Designing a minibinder against a DUF6883 domain

A phenylalanine in a loop is the landmark of this site on the DUF6883 domain-containing protein from Cytophagales. Beside it lie strands bearing hydrophobic side chains, and farther along is a polar loop rich in lysine. All structures and binding effects here are computed, not measured.

Target: MNVRYSIVIEKAKITDYLLVWKEKNDKSVFLNHLGYYQNNWEDLQNDILNIVQNNEAIFQRNAPFGGTLHKVTGELKDKRVVTIWLLADDNSIFRFVTLYPEKH

Starting binder, 85 residues: QKYTKEEIMERIKEILEEMSEKSERVEEFKHEMEDFLENSDDIELTIEAALKVLKEERDENEEEYEEYEEKLKKLEELLENFENQ

The predicted pose of the binder on its target:
């Protein structure tokens, strides 16, 4: 009924970006503290999926390369996070872009 | 003085990485750009999009205005380098 598009959370966004330590804008230390590691990466994917399926998507702006960007705020474990999603121009795919902790 | 596509992309990524520490919007754009480049090699559009995003962030962040100006100049130089090839 309310799913008119495919939700896509690419494995590479999880295993090759979110859970890989970086010197700048590192996500992995935050996610490790919540219990997400390479060996349970699917748990993180599923929990991000739960966020987008259970929370309101709020339009932000037209995307620079086409489509529209939306913010979905929810919780990973007990921590509030903001997730960012790209809706394709033809409304066929809602693609995960990134996440960050909600600021206090 | 002539940069390869790879060298131009590396410099764009460095510029965006530095500003993403100060702006969640730039962090978002960085990932939008990476997704776009999986299916395109349009360097000119990429630089123009980066210029637009950084100009908007500059205008909304007076405390960081000069740092954004410095990065915008670097992006403009990359665009000129690309167009002169």
């Amino acid at each position: 009924m309310n799913v008119r598009y495919s939700i896509v959370i690419e494995k590479a966004k999880i295993t090759d970006y979110l859970l890989v330590w970086k010197e700048k804008n590192d996500k992995s230390v935050f996610l490790n503290h919540l219990g997400y590691y390479q060996n349970n990466w699917e748990d993180l994917q599923n929990d991000i999926l739960n966020i987008v399926q259970n929370n309101e998507a709020i339009f932000q702006r037209n995307a620079p390369f086409g489509g529209t960007l939306h913010k979905v705020t929810g919780e990973l474990k007990d921590k509030r996070v903001v997730t960012i999603w790209l809706l394709a121009d033809d409304n066929s795919i809602f693609r995960f872009v990134t996440l960050y902790p909600e600021k206090h | 003085q002539k940069y390869t596509k790879e060298e131009i992309m590396e410099r764009i990524k460095e510029i965006l990485e530095e500003m993403s520490e100060k702006s969640e919007r730039v962090e978002e754009f960085k990932h939008e750009m990476e997704d776009f480049l999986e299916n395109s090699d349009d360097i000119e559009l990429t630089i123009e999009a980066a210029l637009k995003v950084l100009k908007e962030e500059r205008d909304e962040n007076e405390e960081e205005y000069e740092e954004y100006e410095e990065k915008l100049k670097k992006l403009e130089e990359l665009l000129e380098n690309f167009e002169n090839q």

That phenylalanine is target F65, met by F29, M33 and F36 of binder helix 2 and L45 and A49 of helix 3. Helix 2 also crosses the target's strands and reaches its Y17, while helix 1 meets target K22, K24 and N25. Each round makes substitutions in the template, the best design so far, and is judged against it.

Round 1. With E21D in place, the target is predicted to be engaged far better than by the starting design. This helix 1 residue still rests against target K24, but now also hydrogen-bonds to the backbone of target N25, and binder S20 and E24 make new bonds to N25 too. Although binder E27 and H31 each lose a hydrogen bond, the shorter carboxylate seems to seat the binder better on the loop. This becomes the template.

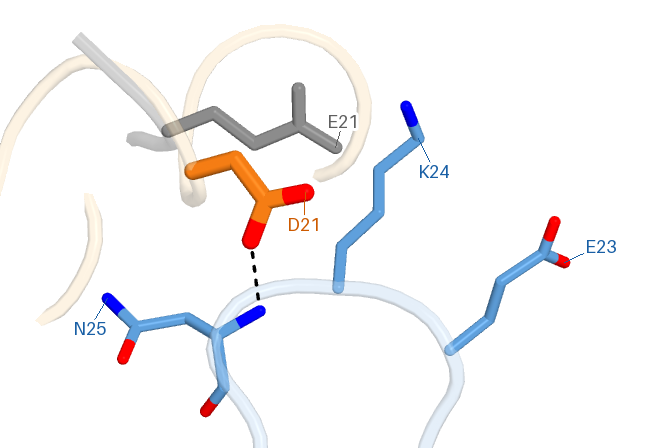
E21D beside target E23, K24 and N25, with the old side chain gray, the new one orange and target residues blue. Throughout, dashed lines are the polar contacts of just the one model drawn; the text counts only contacts that most of the models share.

Round 2. With S20D introduced in helix 1, predicted affinity falls sharply. The serine's backbone bonds to target N25, whereas the aspartate only grazes it. Binder D21 loses its hold on the loop and binder E17 its salt bridge to target K22, so a larger, charged group probably disturbs its neighbours' fit.

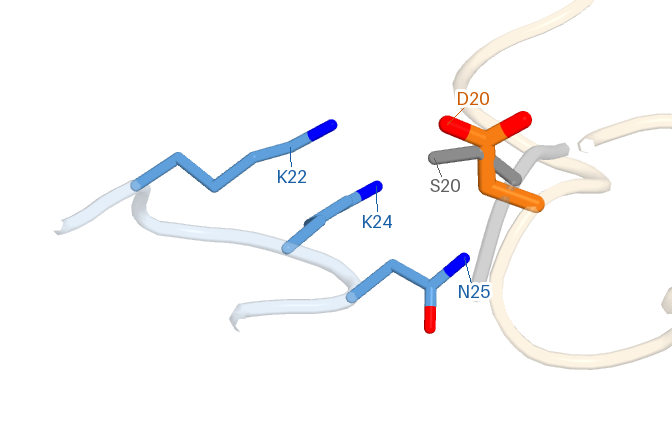
S20D with target K22, K24 and N25.

Round 3. Modelled binding with E27S worsens greatly. The helix 2 glutamate hydrogen-bonds to target Y17, lies against N25 and pairs with K22. Serine lacks both the reach and the charge, a likely cause, though the variant cannot be placed reliably on the target.

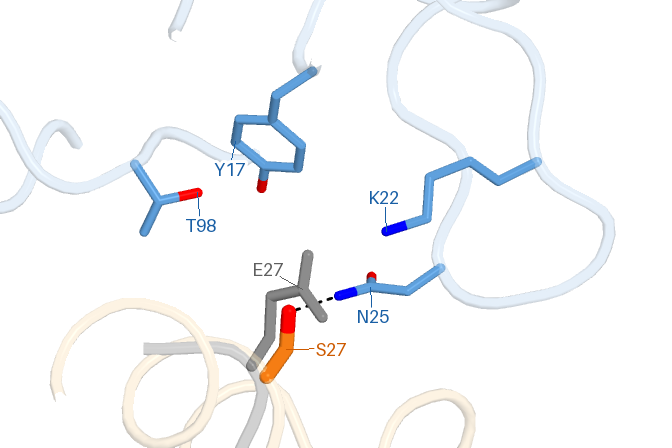
E27S with target Y17, K22, N25 and T98.

Round 4. The E32G, F36L variant is predicted to leave the binder much less able to bind. In the template, E32 lies on target P64 and L69, and F36 on target F65. No dependable complex emerges. Glycine removes a side chain and may loosen helix 2, while leucine gives up an aromatic ring; either could be responsible.

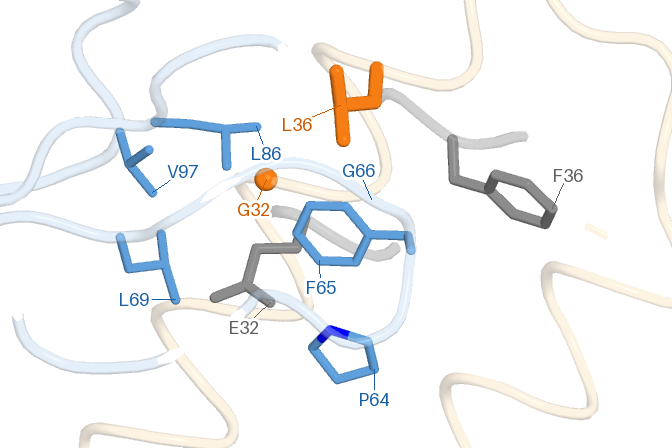
F36L and E32G with target P64, F65, G66, L69, L86 and V97.

Round 5. As for F36L with A49L, the binder is predicted to bind far worse. Both original residues touch target F65, and the variant's placement is again uncertain. Leucine might crowd the space alanine leaves, but F36L, common to this round and the last, is equally suspect.

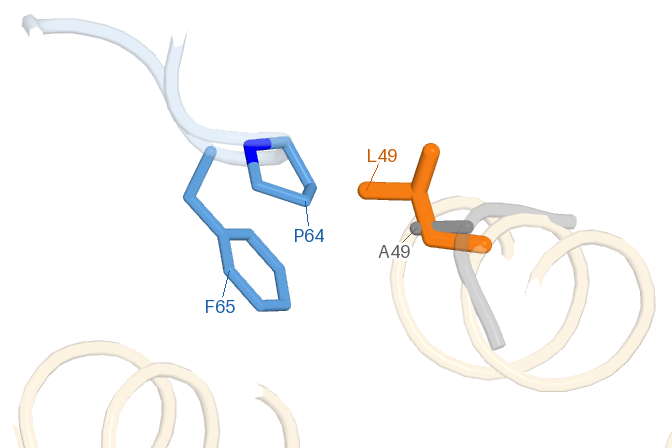
A49L with target P64 and F65.

Round 6. With E18Q and H31L in place, the target is engaged better in the model. Position 18 in helix 1 goes from brushing target K24 to no lasting contact. In helix 2, histidine bonds to target K13 and leans on Y17; leucine gives up that bond but packs against both Y17 and T98, suggesting this patch prefers nonpolar contact. Both substitutions enter the template.

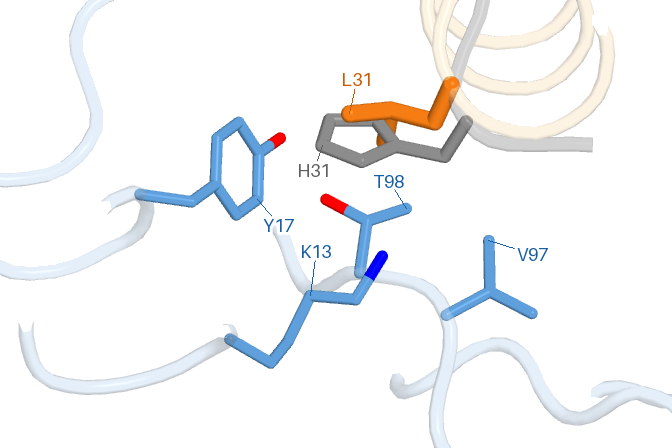
H31L with target K13, Y17, V97 and T98.

Round 7. With Q18E introduced, predicted affinity holds about steady. Neither side chain keeps contact with the target. Since this reverses half of the previous change, that gain can be assigned to H31L. The template keeps Q18.

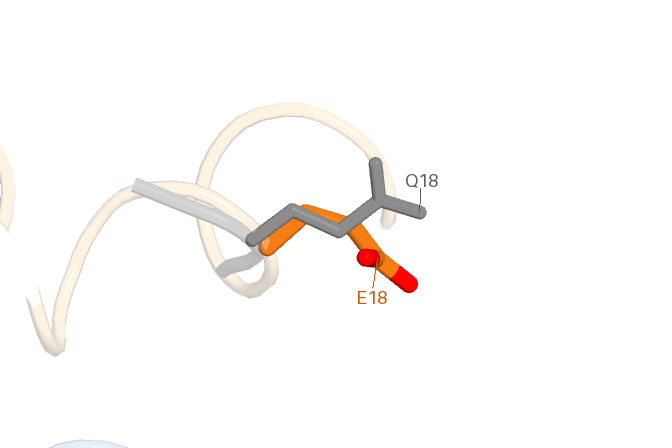
Q18E, with no target residue near enough to draw.

Round 8. Computed binding with R25K and E32L, both in helix 2, improves. The binder's lysine still lies against target R61, without the arginine's close approach of like charges. Position 32 trades a salt bridge to target R95 for packing on P64, L69 and V97. Less repulsion and more buried nonpolar surface are both plausible contributors, and the pair is carried forward.

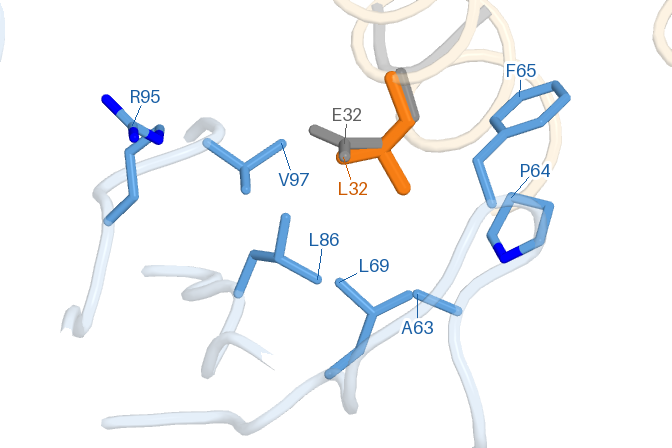
E32L with target A63, P64, F65, L69, L86, R95 and V97.

Round 9. The E27D, F36Y variant is expected to be less able to bind. The tyrosine stays on target F65, as the phenylalanine does. The shorter aspartate bonds to target N25 instead of Y17, and binder E24 loses its own bond to N25. That rearrangement looks the likelier cause, though this pair alone cannot settle it.

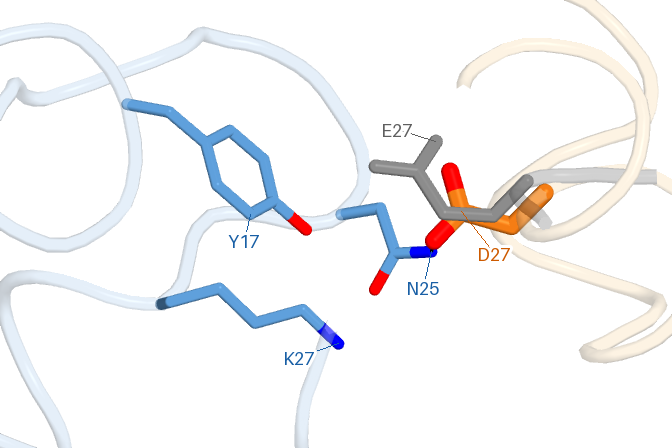
E27D with target Y17, N25 and K27.

Round 10. As for E24F with L31H, the binder ends up far weaker by prediction. In helix 2, phenylalanine keeps the glutamate's contact with target Y100 but cannot supply its hydrogen bond to N25 or salt bridge to K27. Histidine bonds to target Y17 but abandons the leucine's packing on V97 and T98. Binder D21 also slips off the loop, and new salt bridges elsewhere evidently do not compensate.

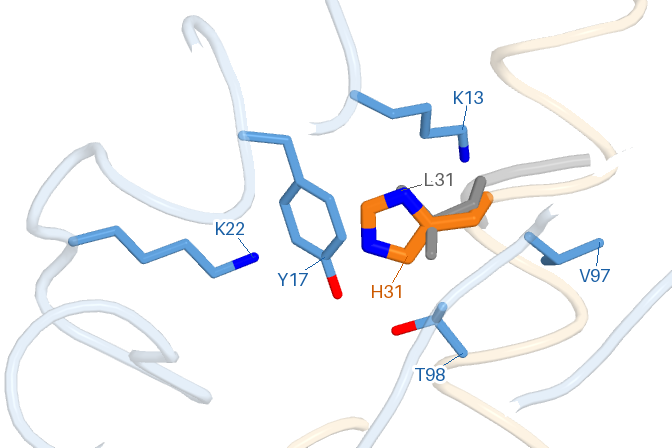
L31H with target K13, Y17, K22, V97 and T98.

Round 11. With L31M and L32R in place, predicted engagement is far worse than the template's. The two leucines cover a surface running from target Y17 through V97 to P64. The variant has no trustworthy bound arrangement, so I can only infer that a charged arginine suits this surface poorly; the more flexible methionine may also cost something.

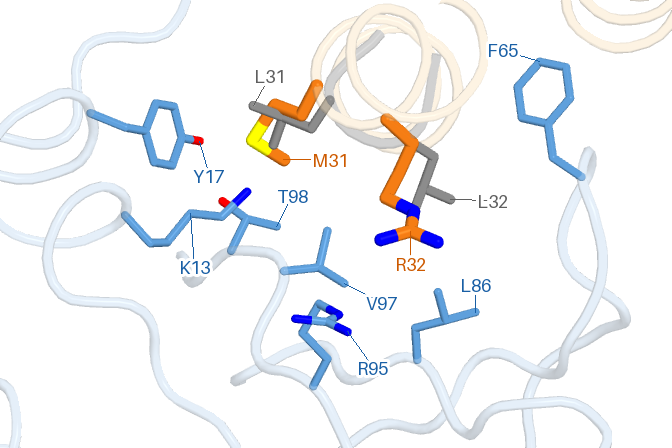
L32R and L31M laid onto the earlier design's pose, with target K13, Y17, F65, L86, R95, V97 and T98.

Round 12. With E17S and E24L introduced, computed affinity drops steeply. Serine in helix 1 scarcely reaches target K24, on which the glutamate rests. Leucine, like phenylalanine before it, keeps target Y100 but forfeits the polar links to N25 and K27. This points to a need for the carboxylate at binder position 24, although neither replacement is tested alone.

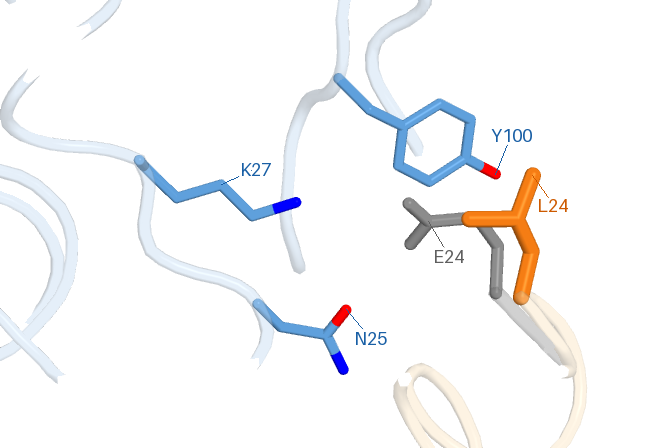
E24L with target N25, K27 and Y100.

Round 13. Predicted binding with E17D and S20D worsens. D17 swaps packing on target K24 for a backbone hydrogen bond, and D20 adds a bond to target N25. But binder D21 loses its bond to that residue's backbone, as in round 2, and binder E24 lets go of target N25 and K27. The new bonds apparently displace more useful ones.

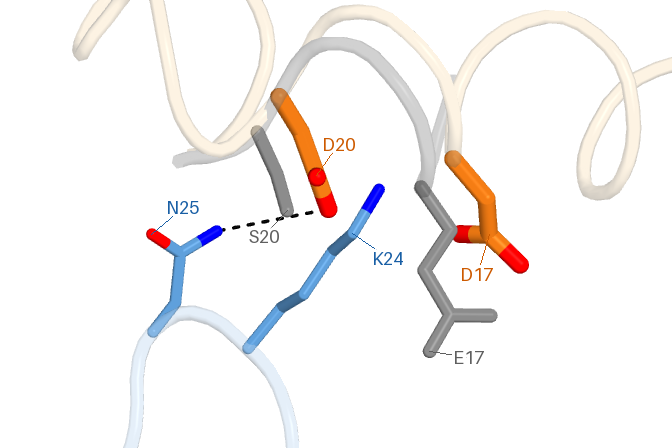
S20D and E17D with target K24 and N25.

Round 14. The F29W, F36Y variant is predicted to bind less well. F29 in helix 2 touches both target P64 and F65, whereas tryptophan keeps only P64; Y36 remains on F65. The bulkier ring may fit this loop poorly, but the tyrosine could share the blame.

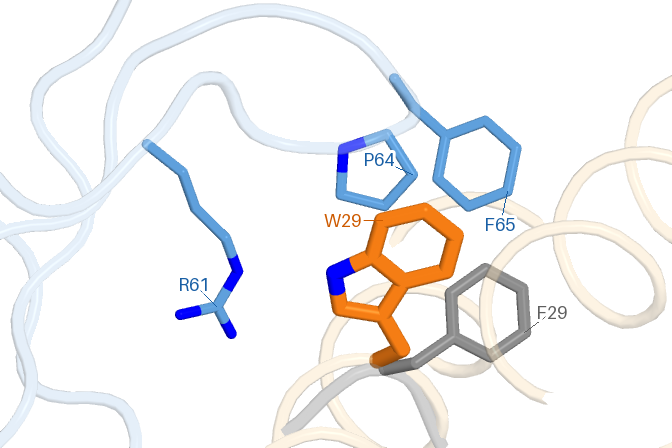
F29W with target R61, P64 and F65.

Round 15. As for L31H with L32E, the binder ends up binding far worse in the model. These restored starting residues still touch target Y17, P64 and L69, but the packing on V97 and T98 is gone. Covering that strand appears to be what the leucines offer.

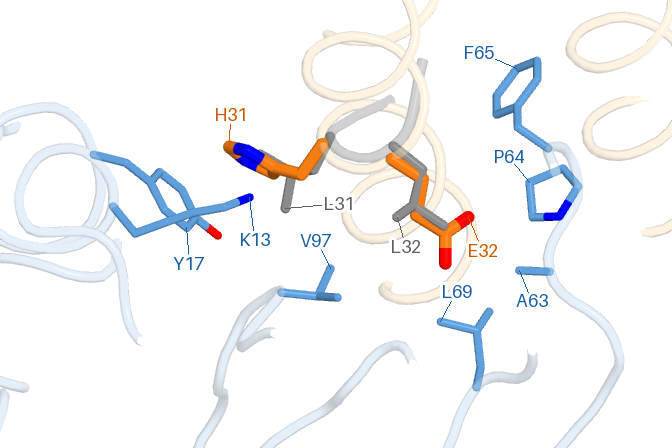
L32E and L31H with target K13, Y17, A63, P64, F65, L69 and V97.

Round 16. With E27D alone in place, the target is predicted to be engaged worse than by the template. Again the aspartate bonds to target N25 rather than Y17, and binder E24 loses its bond to N25. This substitution is thus enough to account for round 9, and it suggests that length matters here even when charge is kept.

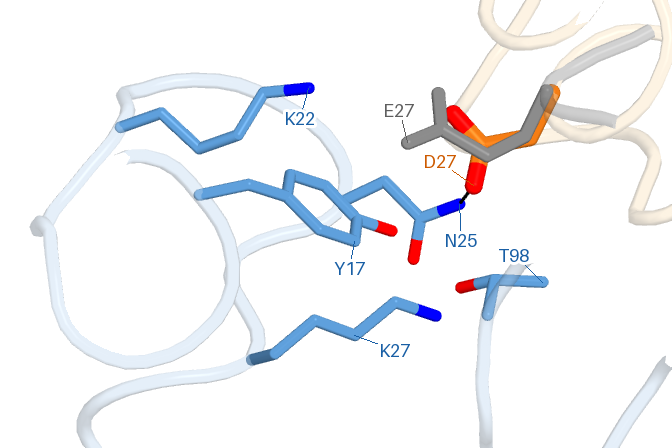
E27D with target Y17, K22, N25, K27 and T98.

Round 17. With E28D and L32I introduced, expected affinity falls a long way. E28 in helix 2 pairs with target R61 and lies on I84, while L32 sits among target P64, L69 and V97. Aspartate may fall short, and beta-branched isoleucine may fit badly, but without a reliable complex these remain guesses.

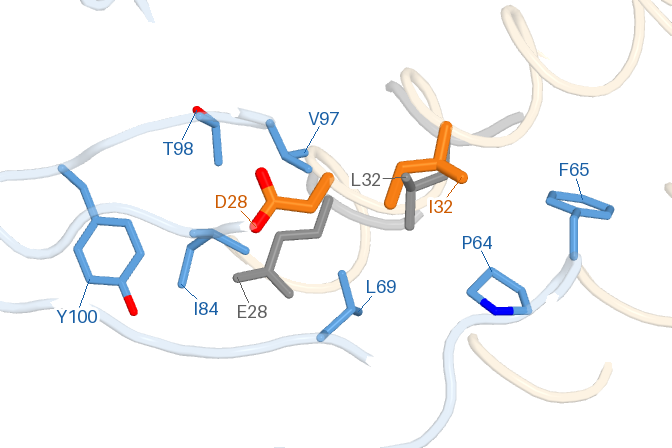
L32I and E28D laid onto the earlier design's pose, with target P64, F65, L69, I84, V97, T98 and Y100.

The best design overall is the template from round 8, carrying E18Q, E21D, R25K, H31L and E32L. It is predicted to bind far better than the start, with a confidently modelled interface.

Final binder: QKYTKEEIMERIKEILEQMSDKSEKVEEFKLLMEDFLENSDDIELTIEAALKVLKEERDENEEEYEEYEEKLKKLEELLENFENQ

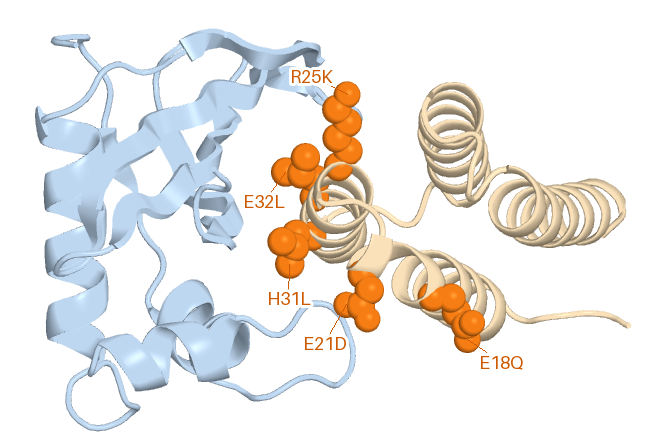
The final complex, with the target pale blue, the binder pale orange and side chains that differ from the start as orange spheres.

For this target, the predictions favor a nonpolar centre with well-placed carboxylates alongside. Leucines at binder positions 31 and 32 cover target Y17, T98, V97, L69 and P64, while binder F29, M33, F36 and A49 surround target F65. At the polar loop, they favor a small serine at binder position 20 and a short aspartate at 21, both bonding to target N25. Full-length glutamates are retained at binder 17 for target K24, at 24 for N25 and K27, at 27 for Y17, and at 28 for R61, which binder K25 also touches. Position 18 takes glutamine or glutamate equally well.

The predictions argue most clearly against aspartate at binder position 20, a shorter side chain at 27 and histidine at 31. On the weaker evidence of paired substitutions, they also disfavor hydrophobic residues at 24, shortening at 17 or 28, charge at 32 and resizing the side chains around target F65.